# Tuning a nanobody against an isochorismatase-like protein

The target is an isochorismatase-like domain-containing protein from Bacilli.

Target sequence: MGNTALIIIDLQIGVQPENVPLYNLANVLNGVNQRIRLFREKNNPIIFVQHNDSDLVLNSPDWKLFSELDVKDTDIYINKTHANSFFQTDLNEQLRKLNINKLEICGAQTEYCVDTTIRMAHGLGYKLFMKKGLTTTLNSELLGAKTIIEHHENLWNNRFLTFL

Starting nanobody, numbered sequentially along the chain: EVQLVESGGGLVQAGGSLRLSCAASGSTLSDNANGWYRQAPGKQRVVVASIDSSGSANYSNSVKGRFTISRDNAKNTVYLQMNSLKPEDTAVYYCWLLTLDGDEYWGQGTQVTVSS

Folding the sequences together gives this model.
């Protein structure tokens, strides 16, 4: 598996509002760290994507990744300002330079930045993988977070990505 | 070395049933994603049914309600029960394994031919 990168989307402090928990966050972070460990053992690239906008200001405390994440200075870091991690970023250039044609994707929020990035990556021709249960989001007015996550996992499977 | 060995293919009349088996060695099916793909003459290999590492089964729309994927963990074997077979189900059926490392393994394939 020499041509796969791990893409970790928006696991940042400010994605979780004060007193409004991201669904199952502790287990998501633990599972993401297990994937990070595997990718390091294989010497495969790990890419952290961080969102910034007027509500999540670049370099602010809230913009930083959750401290639980096993990051290294030698990992790749991509800043984005839109849901699509490829839009107006050098992500695709970085992946091509590394001869990457497969992506494993995780992160937040399931129905926003994760879903958008999955669909773009699929349209760009990447083969996509995911470990089930490693995305998270918030309850909305109409749907609980668990329902949103399960709906998107069902939609993605064998259409956009393959579950590990 | 990971090896996948299919059996159970053959010739059957439309409306009939077959059960495919895939015995795995060198990897544990219950720890990984596995399933069945098929390839009709001149067409791309496409997924038929799969079970991911969490144990969730998924089916293509063309086989839902007719095919059932299952595993026997003690025998490290995955099955495809195929009922109500149609001529369009004619294909080579491949056992498939996807490890948590993202490595794919394929069986040699077994021919299924459904006569009208």
């Amino acid at each position: 598996m020499g041509n796969t990168a791990l893409i970790i989307i928006d696991l940042q402090i400010g994605v979780q509002p004060e007193n409004v928990p991201l669904y199952n966050l502790a287990n998501v972070l633990n599972g993401v760290n297990q994937r990070i460990r595997l990718f390091r053992e294989k010497n495969n690239p790990i890419i952290f994507v961080q969102h910034n906008d007027s509500d999540l200001v670049l370099n602010s405390p809230d913009w930083k990744l959750f401290s639980e994440l096993d990051v290294k200075d030698t990992d790749i870091y991509i800043n984005k300002t839109h849901a699509n991690s490829f839009f107006q970023t050098d992500l695709n250039e970085q992946l091509r330079k590394l001869n990457i044609n497969k992506l494993e994707i995780c992160g937040a929020q399931t129905e926003y930045c994760v879903d958008t990035t999955i669909r773009m990556a699929h349209g760009l021709g990447y083969k996509l993988f995911m470990k089930k249960g490693l995305t998270t989001t918030l309850n909305s007015e109409l749907l609980g977070a668990k329902t949103i996550i399960e709906h998107h996992e069902n939609l993605w499977n064998n259409r956009f990505l393959t579950f590990l | 070395e990971v090896q996948l060995v299919e059996s159970g293919g053959g010739l059957v009349q439309a409306g009939g049933s077959l059960r495919l088996s895939c015995a795995a060695s060198g990897s544990t099916l219950s720890d990984n994603a596995n399933g069945w793909y098929r390839q009709a003459p001149g067409k791309q290999r496409v997924v038929v049914a799969s079970i991911d590492s969490s144990g969730s089964a998924n089916y293509s729309n063309s086989v839902k309600g007719r095919f059932t994927i299952s595993r026997d963990n003690a025998k490290n074997t995955v099955y495809l029960q195929m009922n109500s077979l149609k001529p369009e189900d004619t294909a080579v059926y491949y056992c498939w394994l996807l490890t948590l490392d993202g490595d794919e393994y394929w069986g040699q394939g077994t021919q299924v031919t459904v006569s009208s």

Every structure here is modelled, and every binding outcome is a prediction from those models, not a measurement.

## CDR2 and CDR3 near target K131 and K132

Round 1: What do D52L and S56R do together? In the binder's CDR2, D52 forms a salt bridge with target K132, and S56 hydrogen-bonds to the same lysine.

Result: The variant is far less likely to bind, by the model, and has no reliable placement on the target. Removing an acid and adding a positive charge beside a lysine could both hurt, though their effects cannot be separated here.

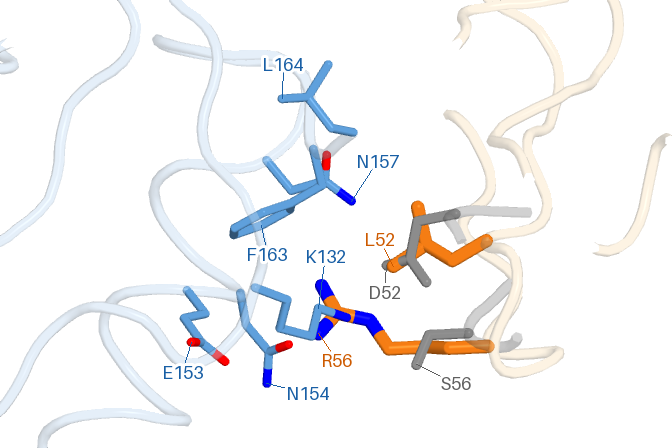
D52L and S56R laid onto the earlier design's pose near target K132, F163 and L164, with old side chains gray, new ones orange and target residues blue. Here and below, any dashes link polar atoms that lie close in one sampled model; the text follows the consensus of the predictions, so the two can differ.

Round 2: How does L100Q fare in CDR3? The leucine rests against target K131 and L164, while its backbone hydrogen-bonds to R35.

Result: The substitution is predicted to be beneficial and enters the working design. Q100 keeps the R35 bond and L164 contact and adds a hydrogen bond to K131. An amide probably suits the lysine's charged tip better than a hydrocarbon does.

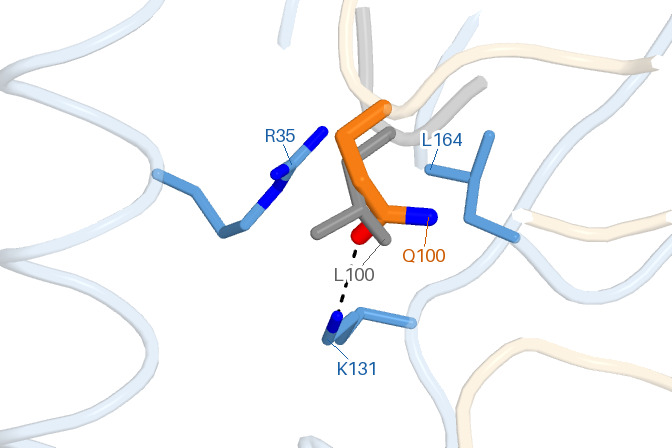
L100Q with target R35, K131 and L164.

Round 3: What about S53F with Q100N? CDR2's S53 hydrogen-bonds to target K131 and to the backbone of L164, and also pairs with L164 backbone to backbone. Q100 contacts R35, K131 and L164.

Result: The pair falls far behind in the prediction, with no dependable binding geometry. Phenylalanine lacks serine's hydroxyl and asparagine has less reach than glutamine, so either could be responsible.

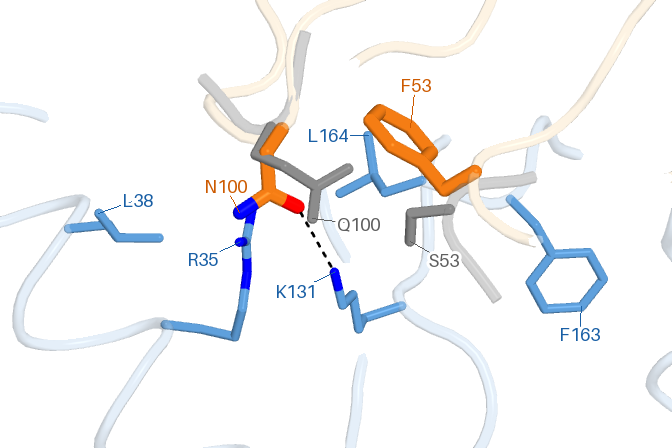
S53F and Q100N near target R35, K131 and L164.

Round 4: And S53D alone? This puts an acid in place of the serine that bonds to target K131 and L164.

Result: The modelled interaction gets much weaker. D53 makes a salt bridge with K131 and still touches L164, but the hydrogen bonds to L164's backbone disappear. The charge pair apparently cannot make up for them.

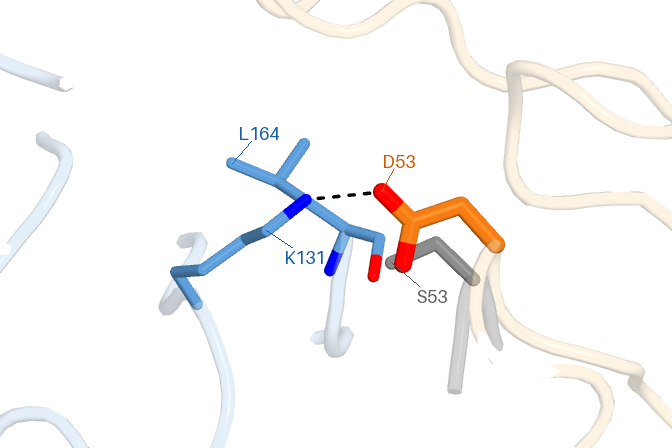
S53D with target K131 and L164.

Round 5: What happens with D52F? An aromatic ring replaces the aspartate paired with target K132.

Result: This variant is far inferior by the score, and the model cannot dock it convincingly. With S56 untouched, changing position 52 is enough for a large drop, plausibly through lost charge, added bulk or both.

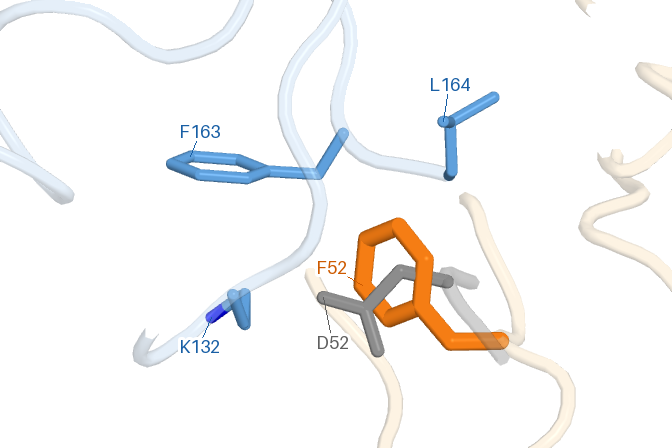
D52F near target K132, F163 and L164.

## The target's N157 and N158 loop

Round 6: Does N58T matter? This CDR2 asparagine hydrogen-bonds to target N158.

Result: The substitution is predicted to be neutral, and the working design keeps N58. Threonine bonds to neighbouring N157 instead, so one polar contact seems to stand in for another.

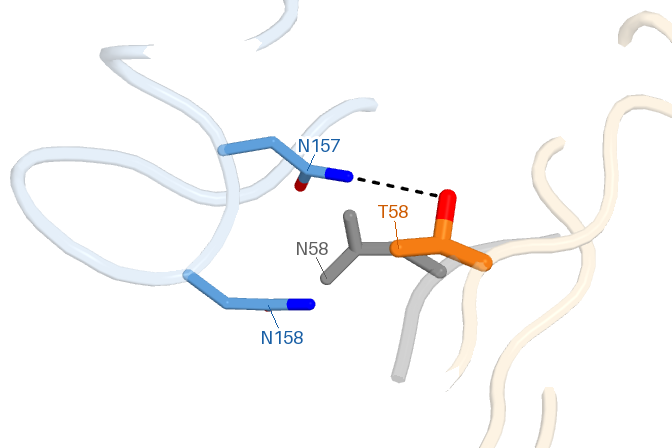
N58T with target N157 and N158.

## Nonpolar surfaces at target F129 and L38

Round 7: What follows from L98I? In CDR3, L98 nestles against target F129, T162 and L164.

Result: The isomer is less likely to bind, by the model. I98 keeps F129 and L164 but loses T162. Binder E104 gains contact with target K127, while S53 loses its backbone pairing with L164. Branching closer to the backbone likely fits this patch less well.

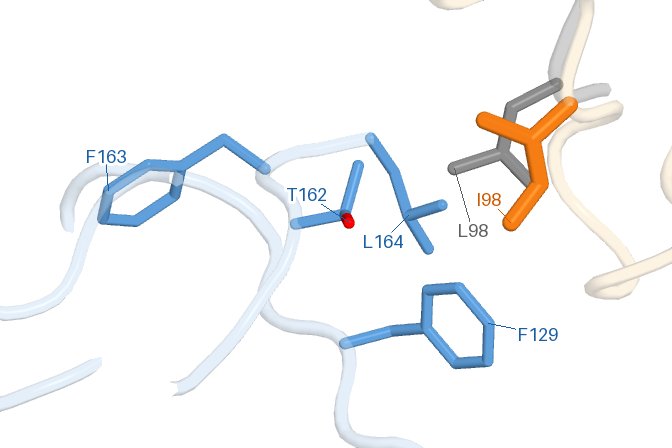
L98I with target F129, T162 and L164.

Round 8: How do L29V and D101E perform together? L29, in CDR1, has no consistent target contact, and CDR3's D101 only grazes target L38 and K42 in the working design.

Result: The modelled interaction gets stronger, and both substitutions carry forward. V29 still makes no lasting contact, while E101 settles against L38 and K42. Glutamate's extra methylene may supply the reach, but neither substitution is tested alone, so the credit remains unassigned.

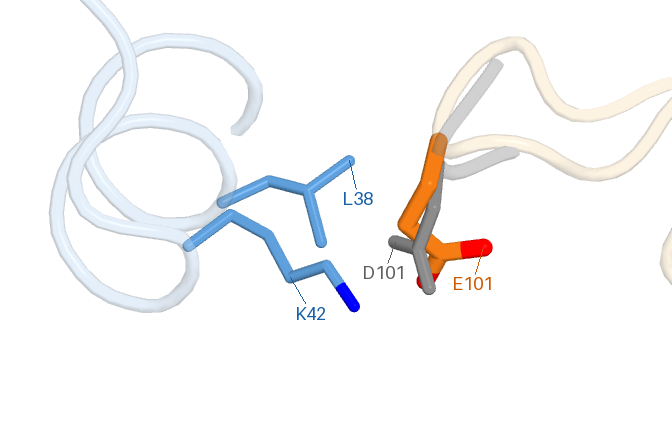
D101E with target L38 and K42.

## CDR1 and CDR2 at target F163 and L164

Round 9: Where does D52I lead? D52 now touches target F163 as well as forming its salt bridge with K132.

Result: The variant comes out behind in the prediction. I52 lies against both residues but cannot form the salt bridge. Binder S53 loses both bonds to L164, and S50 its bond to N158. New links from binder G102 and D103 to target K102 apparently do not compensate. Every nonpolar replacement tried at 52 fares worse, suggesting that the charge matters.

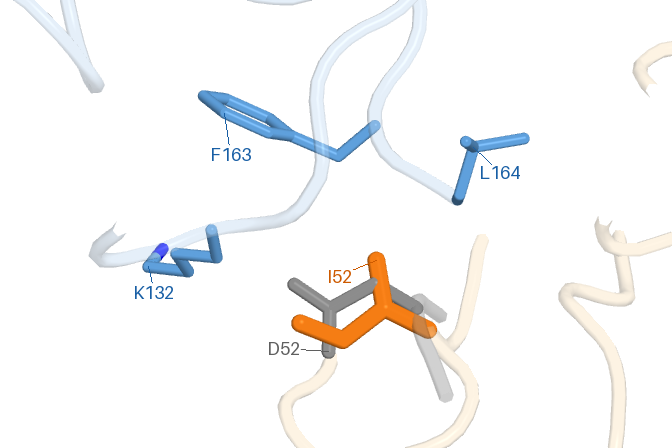
D52I with target K132, F163 and L164.

Round 10: What does S53N do? A larger, neutral amide replaces the hydroxyl between target K131 and L164.

Result: By the score, it is inferior to the working design. N53 retains the K131 bond and the backbone pairing, but loses the other hydrogen bond to L164's backbone. Polarity alone seems insufficient without serine's compact geometry.

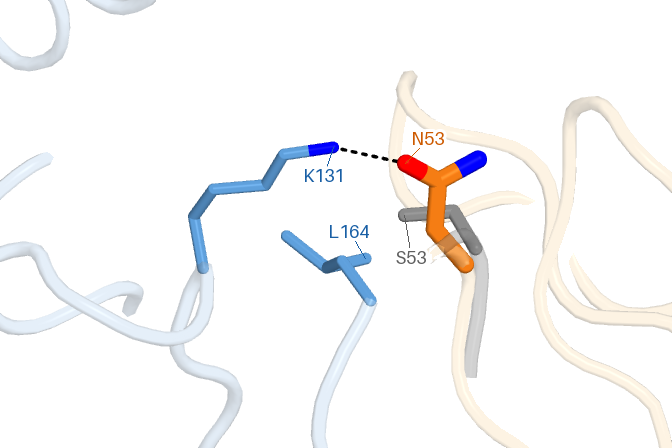
S53N with target K131 and L164.

Round 11: How about A33T in CDR1? The alanine's methyl group sits against target L164.

Result: This substitution is predicted to be deleterious. T33 trades that contact for a hydrogen bond to the backbone of F163, and binder G102 gains a backbone bond to target K102. However, S53's backbone pairing with L164 is lost, perhaps because the larger residue nudges the end of the target chain.

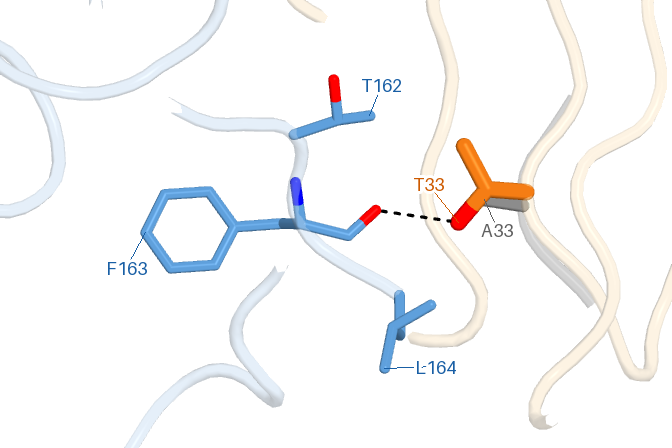
A33T with target T162, F163 and L164.

Round 12: What comes of S53R? A long, positive side chain replaces the serine bonded to target K131 and L164.

Result: By the model, binding becomes far less likely, and no trustworthy arrangement emerges. Repulsion from K131 may contribute, but acidic and neutral replacements also lose ground, which points to a need for serine's size and bonding pattern.

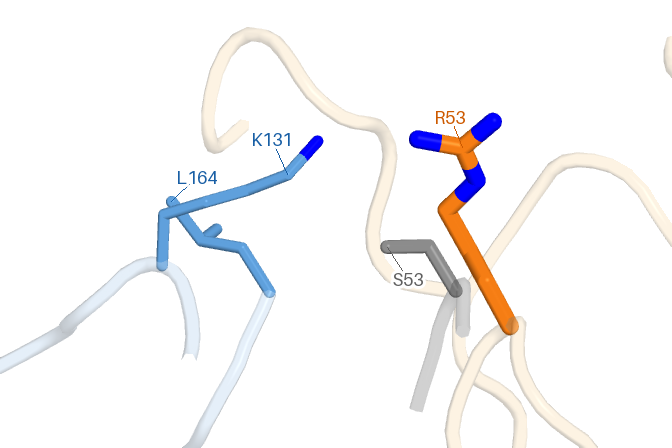
S53R near target K131 and L164.

## CDR3 and the target's strands

Round 13: What is the effect of T99G? This CDR3 threonine only brushes target L164.

Result: The modelled interaction weakens sharply. G99 has the same marginal contact, so local contacts do not explain the drop. Binder Q100 and E101 gain hydrogen bonds to target R35 and T4, respectively, while V47, S50 and N58 lose contacts with the N157 and N158 loop. Glycine may loosen CDR3 and shift how the nanobody sits.

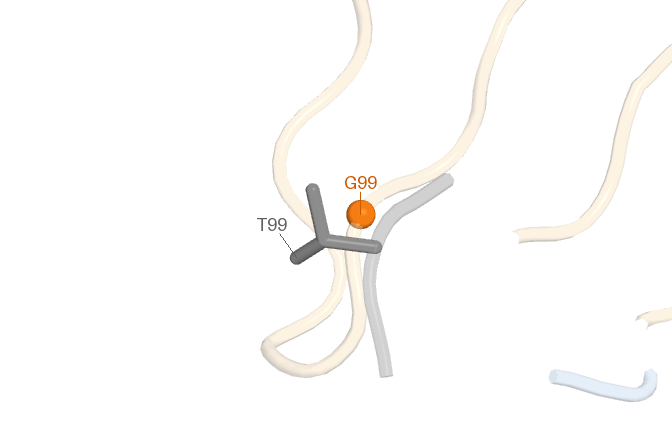
T99G, with no target residue close enough to be drawn.

Round 14: And G102T? This CDR3 glycine makes only glancing contact with target K102, F129 and L164.

Result: The variant comes out ahead in the prediction and becomes the working design. T102 hydrogen-bonds to target T4 and fits against T4, F129 and L164, while its backbone bonds to target K102. Threonine probably fills a gap, offering a hydroxyl to the polar neighbour and a methyl to the nonpolar ones.

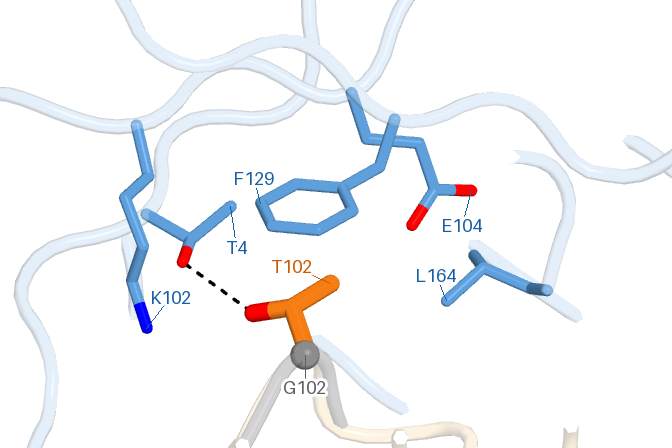
G102T with target T4, K102, F129 and L164.

Round 15: What do L98Y and T102W bring? L98 contacts target F129, T162 and L164, while T102 touches T4, F129 and L164 and bonds to target T4 and K102.

Result: Together they are predicted to be deleterious. Y98 gives up L164 and hydrogen-bonds to target K127, which loses its salt bridge with binder E104. W102 loses the T4 hydrogen bond but reaches target L38 and F39 and bonds to target E104. Binder S56 also gains contact with K132. The rings may displace better interactions than they add, though neither can be singled out.

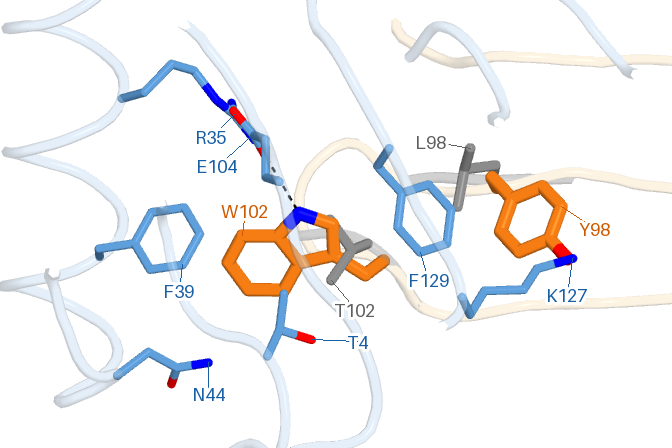
L98Y and T102W with target T4, F39, E104, K127 and F129.

Round 16: How do E101L and T102K fare? E101 lies against target L38 and K42, and T102 links target T4, K102, F129 and L164.

Result: The pair is far inferior by the score. L101 keeps both contacts, minus the negative charge. Binder K102 forms a salt bridge with target E104, but loses the bonds to target T4 and K102 and approaches positively charged R35. Binder Q100 gains a bond to R35, while S50 and N58 lose theirs to N158. Adding net positive charge near basic target residues is a plausible cause, to which either substitution could contribute.

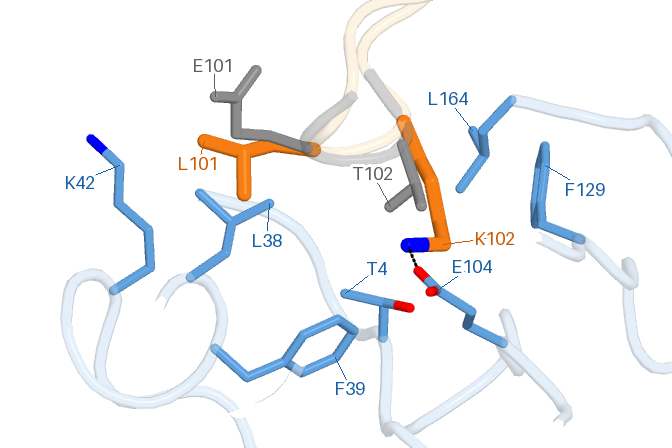
E101L and T102K with target T4, L38, K42, E104 and F129.

## The interface as a whole

The best design, from round 14, carries L29V, L100Q, D101E and G102T. Its interface is confidently modelled, and it is predicted to be far more likely to bind than the starting nanobody.

Final sequence: EVQLVESGGGLVQAGGSLRLSCAASGSTVSDNANGWYRQAPGKQRVVVASIDSSGSANYSNSVKGRFTISRDNAKNTVYLQMNSLKPEDTAVYYCWLLTQETDEYWGQGTQVTVSS

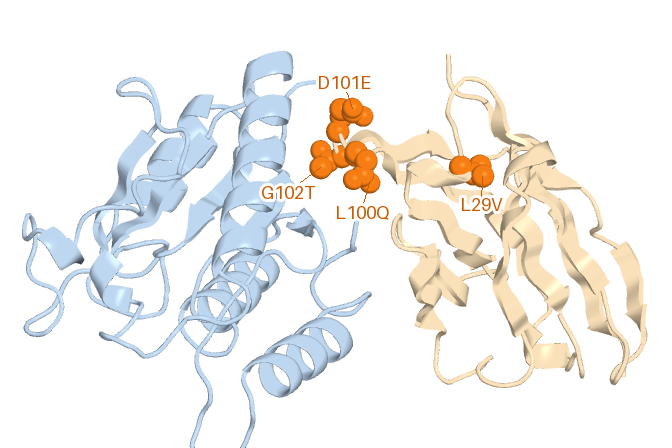
The final complex, with the target pale blue, the binder pale orange and side chains that differ from the start as orange spheres.

The predictions favor a close fit around target L164 and polar partners for the nearby lysines. On the binder, that means an acid at 52 for target K132, serine at 53 for K131 and the L164 backbone, a small alanine at 33, and leucine at 98 against F129, T162 and L164. Position 58 accepts either asparagine or threonine.

Further along CDR3, they favor glutamine at 100 for target K131 and a compact threonine at 102 between T4 and F129. Glutamate at 101 appears to suit L38 and K42, though its gain comes paired with L29V. Binder D103 and E104, never varied, supply salt bridges to target K42 and K127.

The predictions argue against nonpolar residues at 52, larger side chains at 53, glycine at 99, paired aromatics at 98 and 102, and combinations that add positive charge near the target's basic residues. Above all, they favor preserving the hydrogen bonds to L164's backbone, even when a substitution offers a new contact in exchange.